User: The site on this DUF1653 domain-containing protein from Sellimonas is mostly helical, and it mixes aromatic and aliphatic side chains with long, charged ones. How can a nanobody cover the oily parts while satisfying the charges?

Target: MGREIPEKGQYYRHFEGEIYRILAVARHTETLEELVIYEGMYGDHPVYAKPLPMFMSKAEPGKFPESSQEYLFEKIAEPNEGCPFQPDRKEGKSHEDDEKSVQLLLAFLELGKNEEKLAFLQRHRSELDDQLLESIAQSLDFTEKSGDLYFRILDIEKYLQTLIKYERRR

Starting nanobody: QVQLQESGGGLVQAGGSLRLSCAVSGITVSFLNTYWYRQAPGKQRELVAIIGSDGRTGYADSAKGRFTISRDNTKNTVYLQMDNLKPEDTAVYYCNALLLIDEYWGQGTQVTVSS

Folding the sequences together gives this model.
Amino acid sequence: MGREIPEKGQYYRHFEGEIYRILAVARHTETLEELVIYEGMYGDHPVYAKPLPMFMSKAEPGKFPESSQEYLFEKIAEPNEGCPFQPDRKEGKSHEDDEKSVQLLLAFLELGKNEEKLAFLQRHRSELDDQLLESIAQSLDFTEKSGDLYFRILDIEKYLQTLIKYERRR
Amino acid sequence: QVQLQESGGGLVQAGGSLRLSCAVSGITVSFLNTYWYRQAPGKQRELVAIIGSDGRTGYADSAKGRFTISRDNTKNTVYLQMDNLKPEDTAVYYCNALLLIDEYWGQGTQVTVSS
């Protein structure tokens, strides 16, 4: 008695909370291993591949104590069809926004590898603002070009991609 | 494998419009961050517009208000609509795309704006 195999178009929640959509189940041409190909429903919709048995595996107990999910990925209904009531957010909580921006900056500054920095920017694009991005650019010694916020974010990401490619020339 | 092919360039009078196309093959275009660059003779390559895989767009200040980047997932193509063209817009325009750290470039299409 096993779980049903993922199918294209289905949505799954990772036990860390993010939502993914199944793009395909593919077979590796050399190893014959089945791979689940799925995209994150966040940021720039990154695409991942995971071996089918690992995709279907149970979550490790206690690793994320806030999650009640038994499996690493659990199938869910389509995201916003029956969207539940969302409380009205009255005034902006600028103190909490400042704390979140500081935490994001501190988290970014602690990353050691350019791959991690790139992934961080991609994951948090919607949470960056002009000031946070300016601080990030300064930390990278990157001279920004004139453009809107999204232009500046992706220009920094491309700079990081260039550094990563240079580092991997070996 | 993944290939980008630009088209739509040409000669146009100042004040006119052109729509550049970047046809993508070998991968679904919505997986890519896609960029339009341009390079005028004797100048460095300049980023002018971006459309992210999430569909959001960004523009250099020099392009803002005149250029519009868009994506048609059914045709697997990214477009750059260029309006109110000026002689300063004369350049070779390149389509560029990223999937994670993998980078792809087209061959470029010439845009010439006469005064």
């Amino acid at each position: 008695m096993g779980r049903e195999i993922p199918e294209k178009g289905q949505y799954y929640r990772h036990f860390e909370g993010e939502i993914y959509r199944i793009l395909a189940v593919a077979r590796h041409t050399e190893t014959l291993e089945e791979l689940v190909i799925y995209e994150g429903m966040y940021g720039d919709h990154p695409v991942y591949a995971k071996p089918l048995p690992m995709f279907m595996s149970k979550a490790e107990p206690g690793k994320f104590p806030e999650s009640s999910q038994e499996y690493l990925f659990e199938k869910i209904a389509e995201p916003n069809e029956g969207c539940p009531f969302q409380p009205d957010r009255k005034e902006g909580k600028s103190h909490e926004d400042d704390e979140k921006s500081v935490q994001l900056l501190l988290a970014f500054l602690e990353l050691g590898k350019n791959e991690e920095k790139l992934a961080f920017l991609q994951r948090h694009r919607s949470e960056l603002d002009d000031q946070l991005l300016e601080s990030i650019a300064q930390s990278l010694d990157f001279t920004e070009k004139s453009g809107d916020l999204y232009f500046r974010i992706l220009d920094i990401e491309k700079y990081l991609q260039t550094l990563i490619k240079y580092e991997r020339r070996r | 494998q993944v290939q980008l092919q630009e088209s739509g360039g040409g000669l146009v009078q100042a004040g006119g419009s052109l729509r550049l196309s970047c046809a993508v093959s070998g991968i679904t275009v919505s997986f890519l961050n896609t960029y339009w660059y341009r390079q005028a003779p004797g100048k460095q390559r300049e980023l002018v517009a971006i459309i992210g895989s999430d569909g959001r767009t960004g523009y250099a200040d020099s392009a803002k208000g005149r250029f519009t980047i868009s994506r048609d997932n059914t045709k697997n193509t990214v477009y750059l609509q260029m309006d109110n063209l000026k002689p300063e817009d004369t350049a070779v325009y390149y389509c560029n795309a990223l999937l994670l750290i993998d980078e792809y470039w087209g061959q470029g299409t010439q845009v010439t704006v006469s005064s």

Expert: Each mutation can be judged against the template, the best design so far. All structures and binding outcomes here are computed, with none measured. Numbering runs sequentially along each chain, without an antibody scheme.

User: The binder's Ser53, in CDR2, has no steady target contact. Is Ser53Asn favourable or unfavourable for binding?

Expert: Favourable, by prediction, and it becomes the template. Asn53 hydrogen-bonds to target Arg125, and binder Asp54 gains packing against target Tyr150. The longer amide probably reaches a partner that serine cannot.

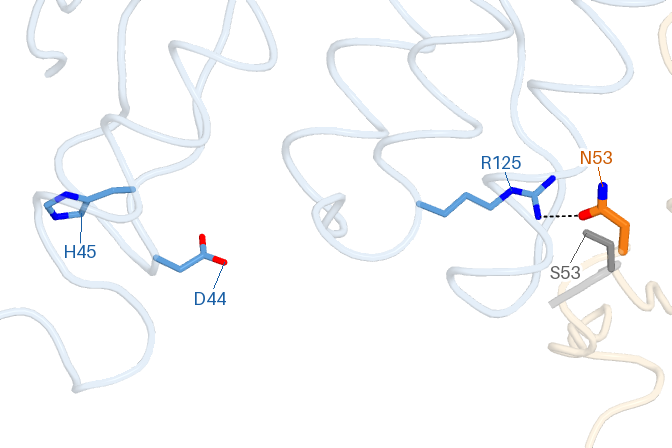
Binder Ser53Asn near target Asp44, His45 and Arg125, with the old side chain gray, the new one orange and target residues blue. Here and below, any dashes link polar atoms that lie close in one sampled model; only those that persist from model to model count as bonds in the text.

User: Ser30, in CDR1, makes no lasting contact with the target. Is there any binding penalty from Ser30Gly?

Expert: None is predicted, and no bonus either, so the template stays. Gly30 also makes no steady contact, suggesting that this position lies outside the interface.

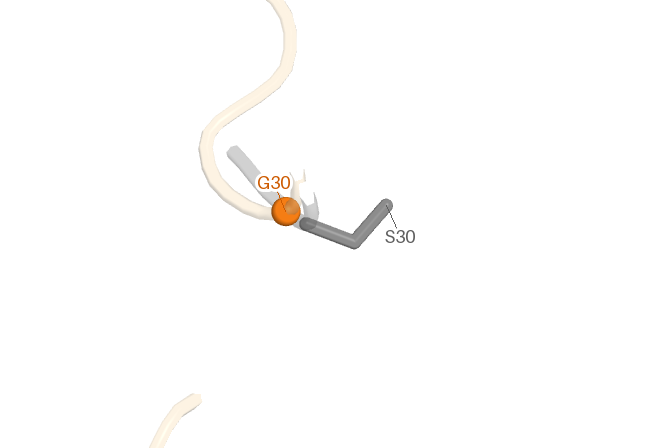
Binder Ser30Gly, with no target residue close enough to draw.

User: Asn33 in CDR1 rests against target Leu154, while Thr57 in CDR2 grazes target Asp148 and Tyr150. If Asn33Arg and Thr57Val were the only differences from the template, would binding stay the same?

Expert: No, predicted binding falls sharply, and no reliable pose emerges. Arginine may be too large and charged beside that leucine, but the two mutations cannot be judged separately.

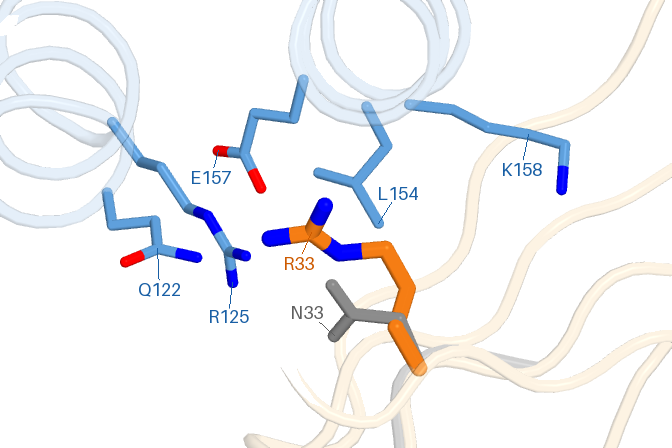
Binder Asn33Arg on the template's pose, near target Gln122, Arg125, Leu154, Glu157 and Lys158.

User: Gly58, in CDR2, lightly brushes target Asp148, Tyr150 and Phe151. Does Gly58Arg weaken binding?

Expert: Yes, severely in the prediction, which finds no convincing way to dock the variant. Glycine probably lets the backbone approach the target's aromatic rings, leaving little room for arginine.

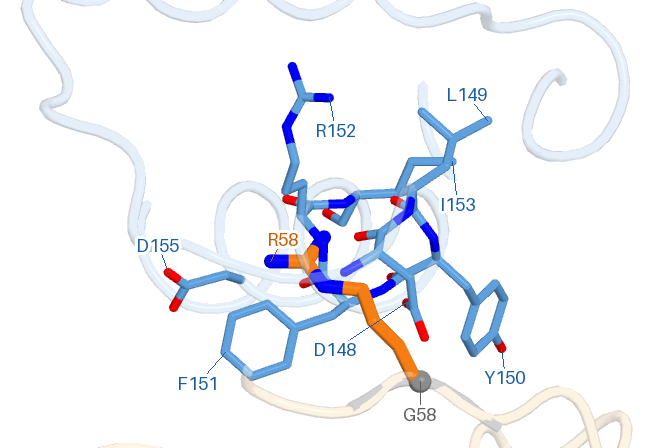
Binder Gly58Arg on the template's pose, near target Asp148, Tyr150, Phe151 and Asp155.

User: Arg56 in CDR2 lies against target Tyr150, and Leu98 in CDR3 against target Lys158 and Gln161. Would swapping the template for the Arg56Ala, Leu98Lys variant improve our binder?

Expert: No, it is a large predicted setback, with the binder's placement uncertain. Alanine may leave the tyrosine uncovered, and Lys98 would put like charge beside target Lys158. Either or both could be responsible.

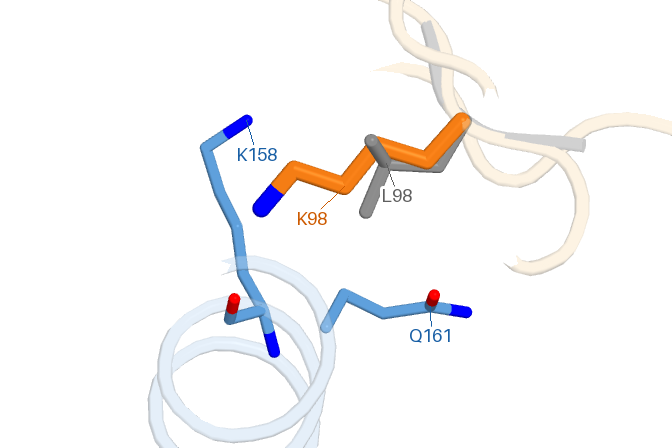
Binder Leu98Lys on the template's pose, beside target Lys158 and Gln161.

User: Leu100, in CDR3, hydrogen-bonds to target Gln161 through its backbone. Is Leu100Tyr favourable or unfavourable?

Expert: Favourable for predicted binding, so the template now carries Asn53 and Tyr100. The tyrosine keeps the backbone bond, packs against target Leu118 and Arg168, and hydrogen-bonds to that arginine. Binder Ile101 also gains contact with target Lys165. A ring with a polar tip seems to suit this partly oily, partly charged patch.

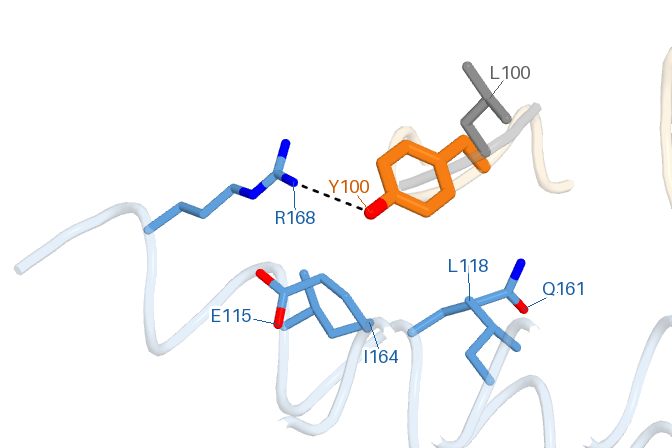
Binder Leu100Tyr among target Glu115, Leu118, Gln161, Ile164 and Arg168.

User: Tyr35, in CDR1, leans on target Lys158. Does Tyr35Gly carry a binding penalty?

Expert: Yes, a heavy predicted penalty, and the complex has no dependable pose. Removing the ring probably takes away a surface for the lysine's hydrocarbon chain to rest on.

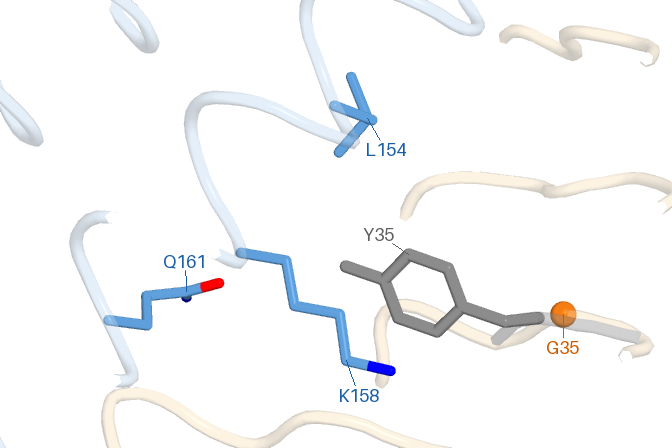
Binder Tyr35Gly on the template's pose, near target Leu154, Lys158 and Gln161.

User: In the current template, Arg56 hydrogen-bonds to target Ser126 as well as covering Tyr150. With Arg56Thr as the only difference, would binding remain the same?

Expert: No, it is expected to decrease, so Arg56 stays. Thr56 still touches target Tyr150, but the Ser126 bond goes, as does binder Asp54's hydrogen bond to Tyr150. A long, positive side chain may help hold the neighbouring aspartate in place.

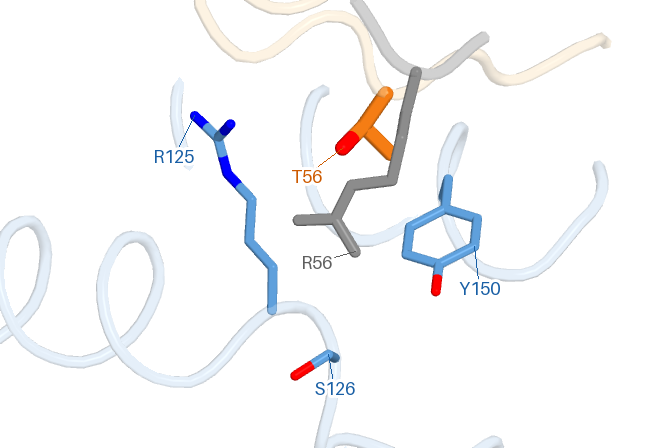
Binder Arg56Thr with target Arg125, Ser126 and Tyr150.

User: Ile50, in CDR2, sits against target Phe151 and Leu154, and Gly58 skims target Asp148, Tyr150 and Phe151. Do Ile50Phe and Gly58Ile together weaken binding?

Expert: Yes, greatly, according to a prediction that yields no trustworthy pose. Both add bulk near target Phe151, so crowding is plausible, though this variant cannot show which matters more.

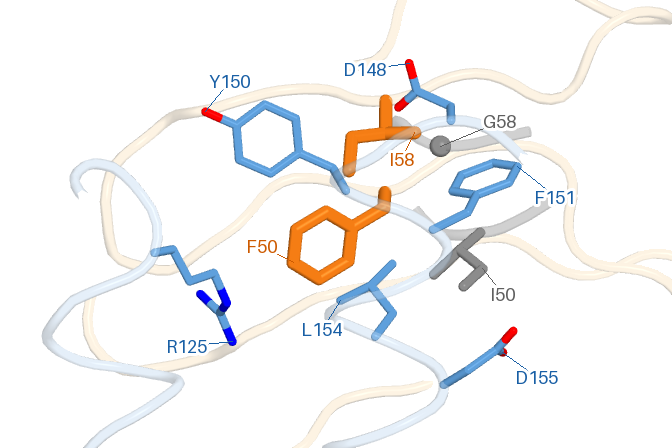
Binder Ile50Phe and Gly58Ile near target Asp148, Tyr150, Phe151 and Leu154.

User: Would changing only Ile50, with its contacts to target Phe151 and Leu154, to give Ile50Thr improve on the template?

Expert: No, the modelled result is a major setback, and the pose shifts. Thr50 keeps Phe151 but loses Leu154. Binder Tyr35 moves from target Lys158 to Leu154, and binder Asp54 and Arg56 gain contacts with target Arg125. Hydrogen bonds are lost between binder Asp54 and target Tyr150, and between the backbones of binder Tyr59 and target Asp148. Threonine is probably too small and polar to anchor this hydrophobic patch.

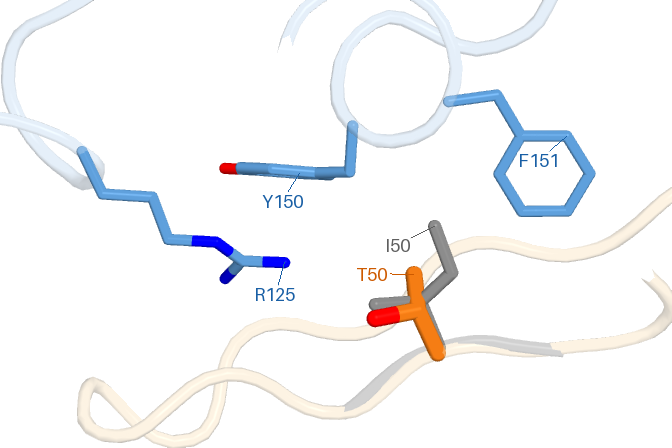
Binder Ile50Thr, with the old binder laid onto the new pose, near target Arg125, Tyr150 and Phe151.

User: Gly58 just reaches target Asp148, Tyr150 and Phe151. Is Gly58Ile on its own favourable or unfavourable?

Expert: Strongly unfavourable in the prediction, with no credible docking. This mutation could by itself explain the result of its pairing with Ile50Phe, leaving the phenylalanine's effect unknown. Since charged and oily replacements both fare badly, the likely problem is space or a backbone shape that needs glycine.

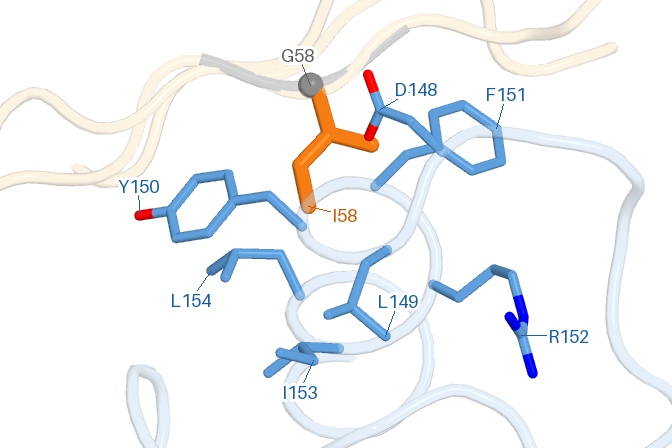
Binder Gly58Ile on the template's pose, near target Asp148, Tyr150, Phe151 and Leu154.

User: Asn53 now only grazes target Arg125, while Arg56 bonds to target Ser126 and lies against Tyr150. Is there any penalty from Asn53Ser with Arg56Lys?

Expert: None; predicted binding improves, and this variant becomes the template, keeping Tyr100. The restored Ser53 has no steady contact, and Lys56 packs against target Tyr150 without the Ser126 bond, which therefore looks dispensable. Lysine retains the length and charge that threonine lacks. These contacts do not explain the gain, however, and neither mutation can take the credit alone.

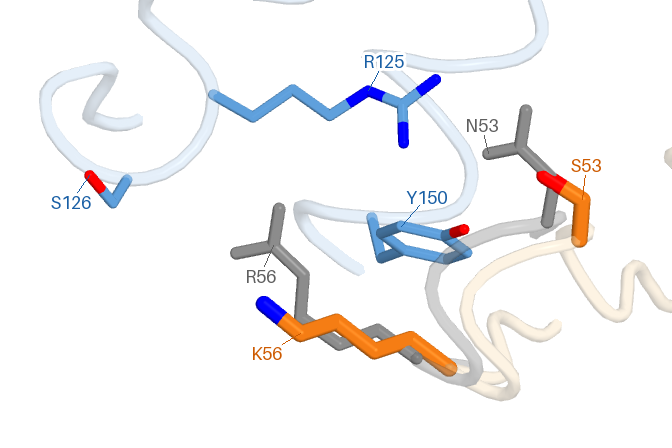
Binder Asn53Ser and Arg56Lys with target Arg125, Ser126 and Tyr150.

User: In this template, Asp54 of CDR2 forms a salt bridge with target Arg125 and a hydrogen bond with Tyr150. If Asp54Tyr were the only change, would binding hold steady?

Expert: No, computed binding drops steeply. The pose moves, and Tyr54 rests on target Pro84 instead. A bulky, neutral ring apparently cannot replace a compact carboxylate that serves both polar partners.

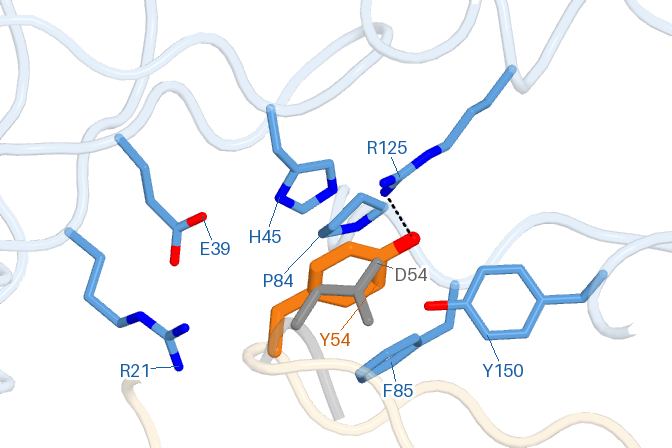
Binder Asp54Tyr, with the old binder laid onto the new pose, near target Pro84, Phe85, Arg125 and Tyr150.

User: Gly52 in CDR2 makes faint contact with target Tyr150 and Leu154, and Glu103 in CDR3 forms a salt bridge with target Lys158. Does Gly52Tyr with Glu103Ser weaken binding?

Expert: Yes, by a wide predicted margin, and no pose can be assigned with confidence. The ring may crowd the target helix, and serine cannot supply the salt bridge. Their separate effects are unknown.

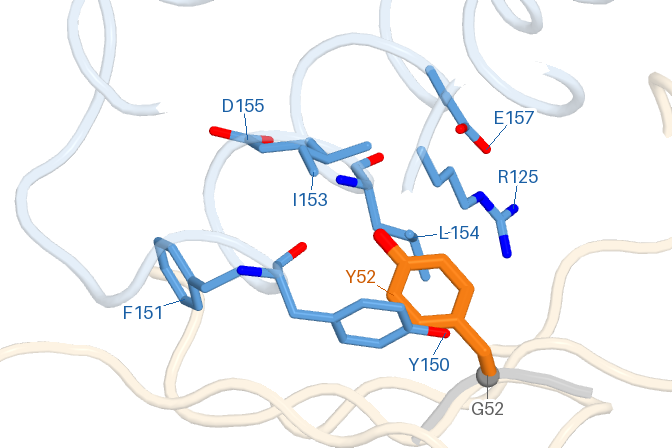
Binder Gly52Tyr on the template's pose, near target Arg125, Tyr150, Phe151 and Leu154.

User: Tyr35 still packs against target Lys158. Would the Tyr35Glu variant be an improvement?

Expert: No, it is predicted to be a large setback. Glu35 does form a salt bridge with Lys158, but binder framework residue Leu47 loses contact with target Asp155. Taken with the glycine variant, this suggests that the ring's packing matters more than an added charge pair, perhaps because binder Glu103 already offers the lysine one.

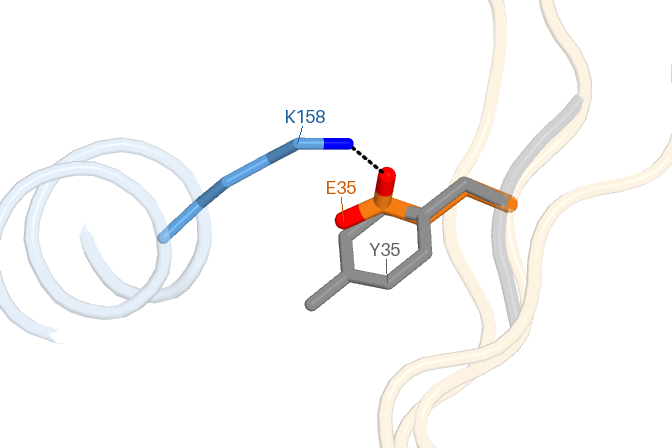
Binder Tyr35Glu, with the old binder laid onto the new pose, beside target Lys158.

User: Tyr100 touches target Leu118, hydrogen-bonds to Arg168 and makes a backbone bond to Gln161. Is Tyr100Ser favourable or unfavourable?

Expert: Unfavourable for predicted binding, so Tyr100 stays. Ser100 keeps only the backbone bond to target Gln161. A hydroxyl evidently needs the ring's reach to meet Arg168, and serine offers Leu118 no packing.

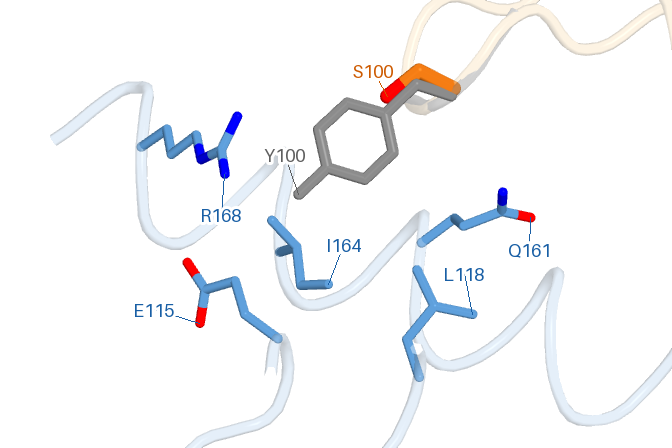
Binder Tyr100Ser among target Glu115, Leu118, Gln161, Ile164 and Arg168.

User: Which design comes out best, and what does this target want?

Expert: The best is the template made by Asn53Ser and Arg56Lys. It differs from the start only by Arg56Lys and Leu100Tyr, and its predicted binding is far better, with a confidently modelled interface.

Final nanobody: QVQLQESGGGLVQAGGSLRLSCAVSGITVSFLNTYWYRQAPGKQRELVAIIGSDGKTGYADSAKGRFTISRDNTKNTVYLQMDNLKPEDTAVYYCNALLYIDEYWGQGTQVTVSS

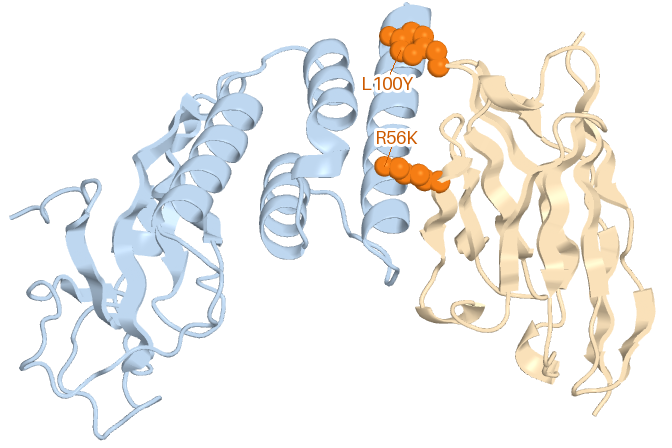
The final complex, with the target pale blue, the binder pale orange and side chains that differ from the start as orange spheres.

The predictions favour hydrophobic cover for target Phe151 and Leu154, from binder Ile50, with Leu47 and Ala60 also on Phe151. Nearby, they favour an acid at binder position 54 for target Arg125 and Tyr150, and a long, positive side chain at 56. Binder Tyr59 and Asp61 make backbone bonds to target Asp148 and Ser146, though neither binder position is tested.

Target Lys158 is met by packing from binder Tyr35 and Leu98, hydrogen bonds from Tyr37 and Asn96, and a salt bridge from Glu103. Of these, only Tyr35 is tested alone, and the ring is preferred. Further along, the predictions favour tyrosine at binder position 100 to span target Leu118 and Arg168, beside Ile101 on target Gln161, Ile164, Lys165 and Arg168.

They disfavour bulk at binder Gly58, a small polar residue at 50, short side chains at 56 or 100, and trading away the ring at 35 or the acid at 54.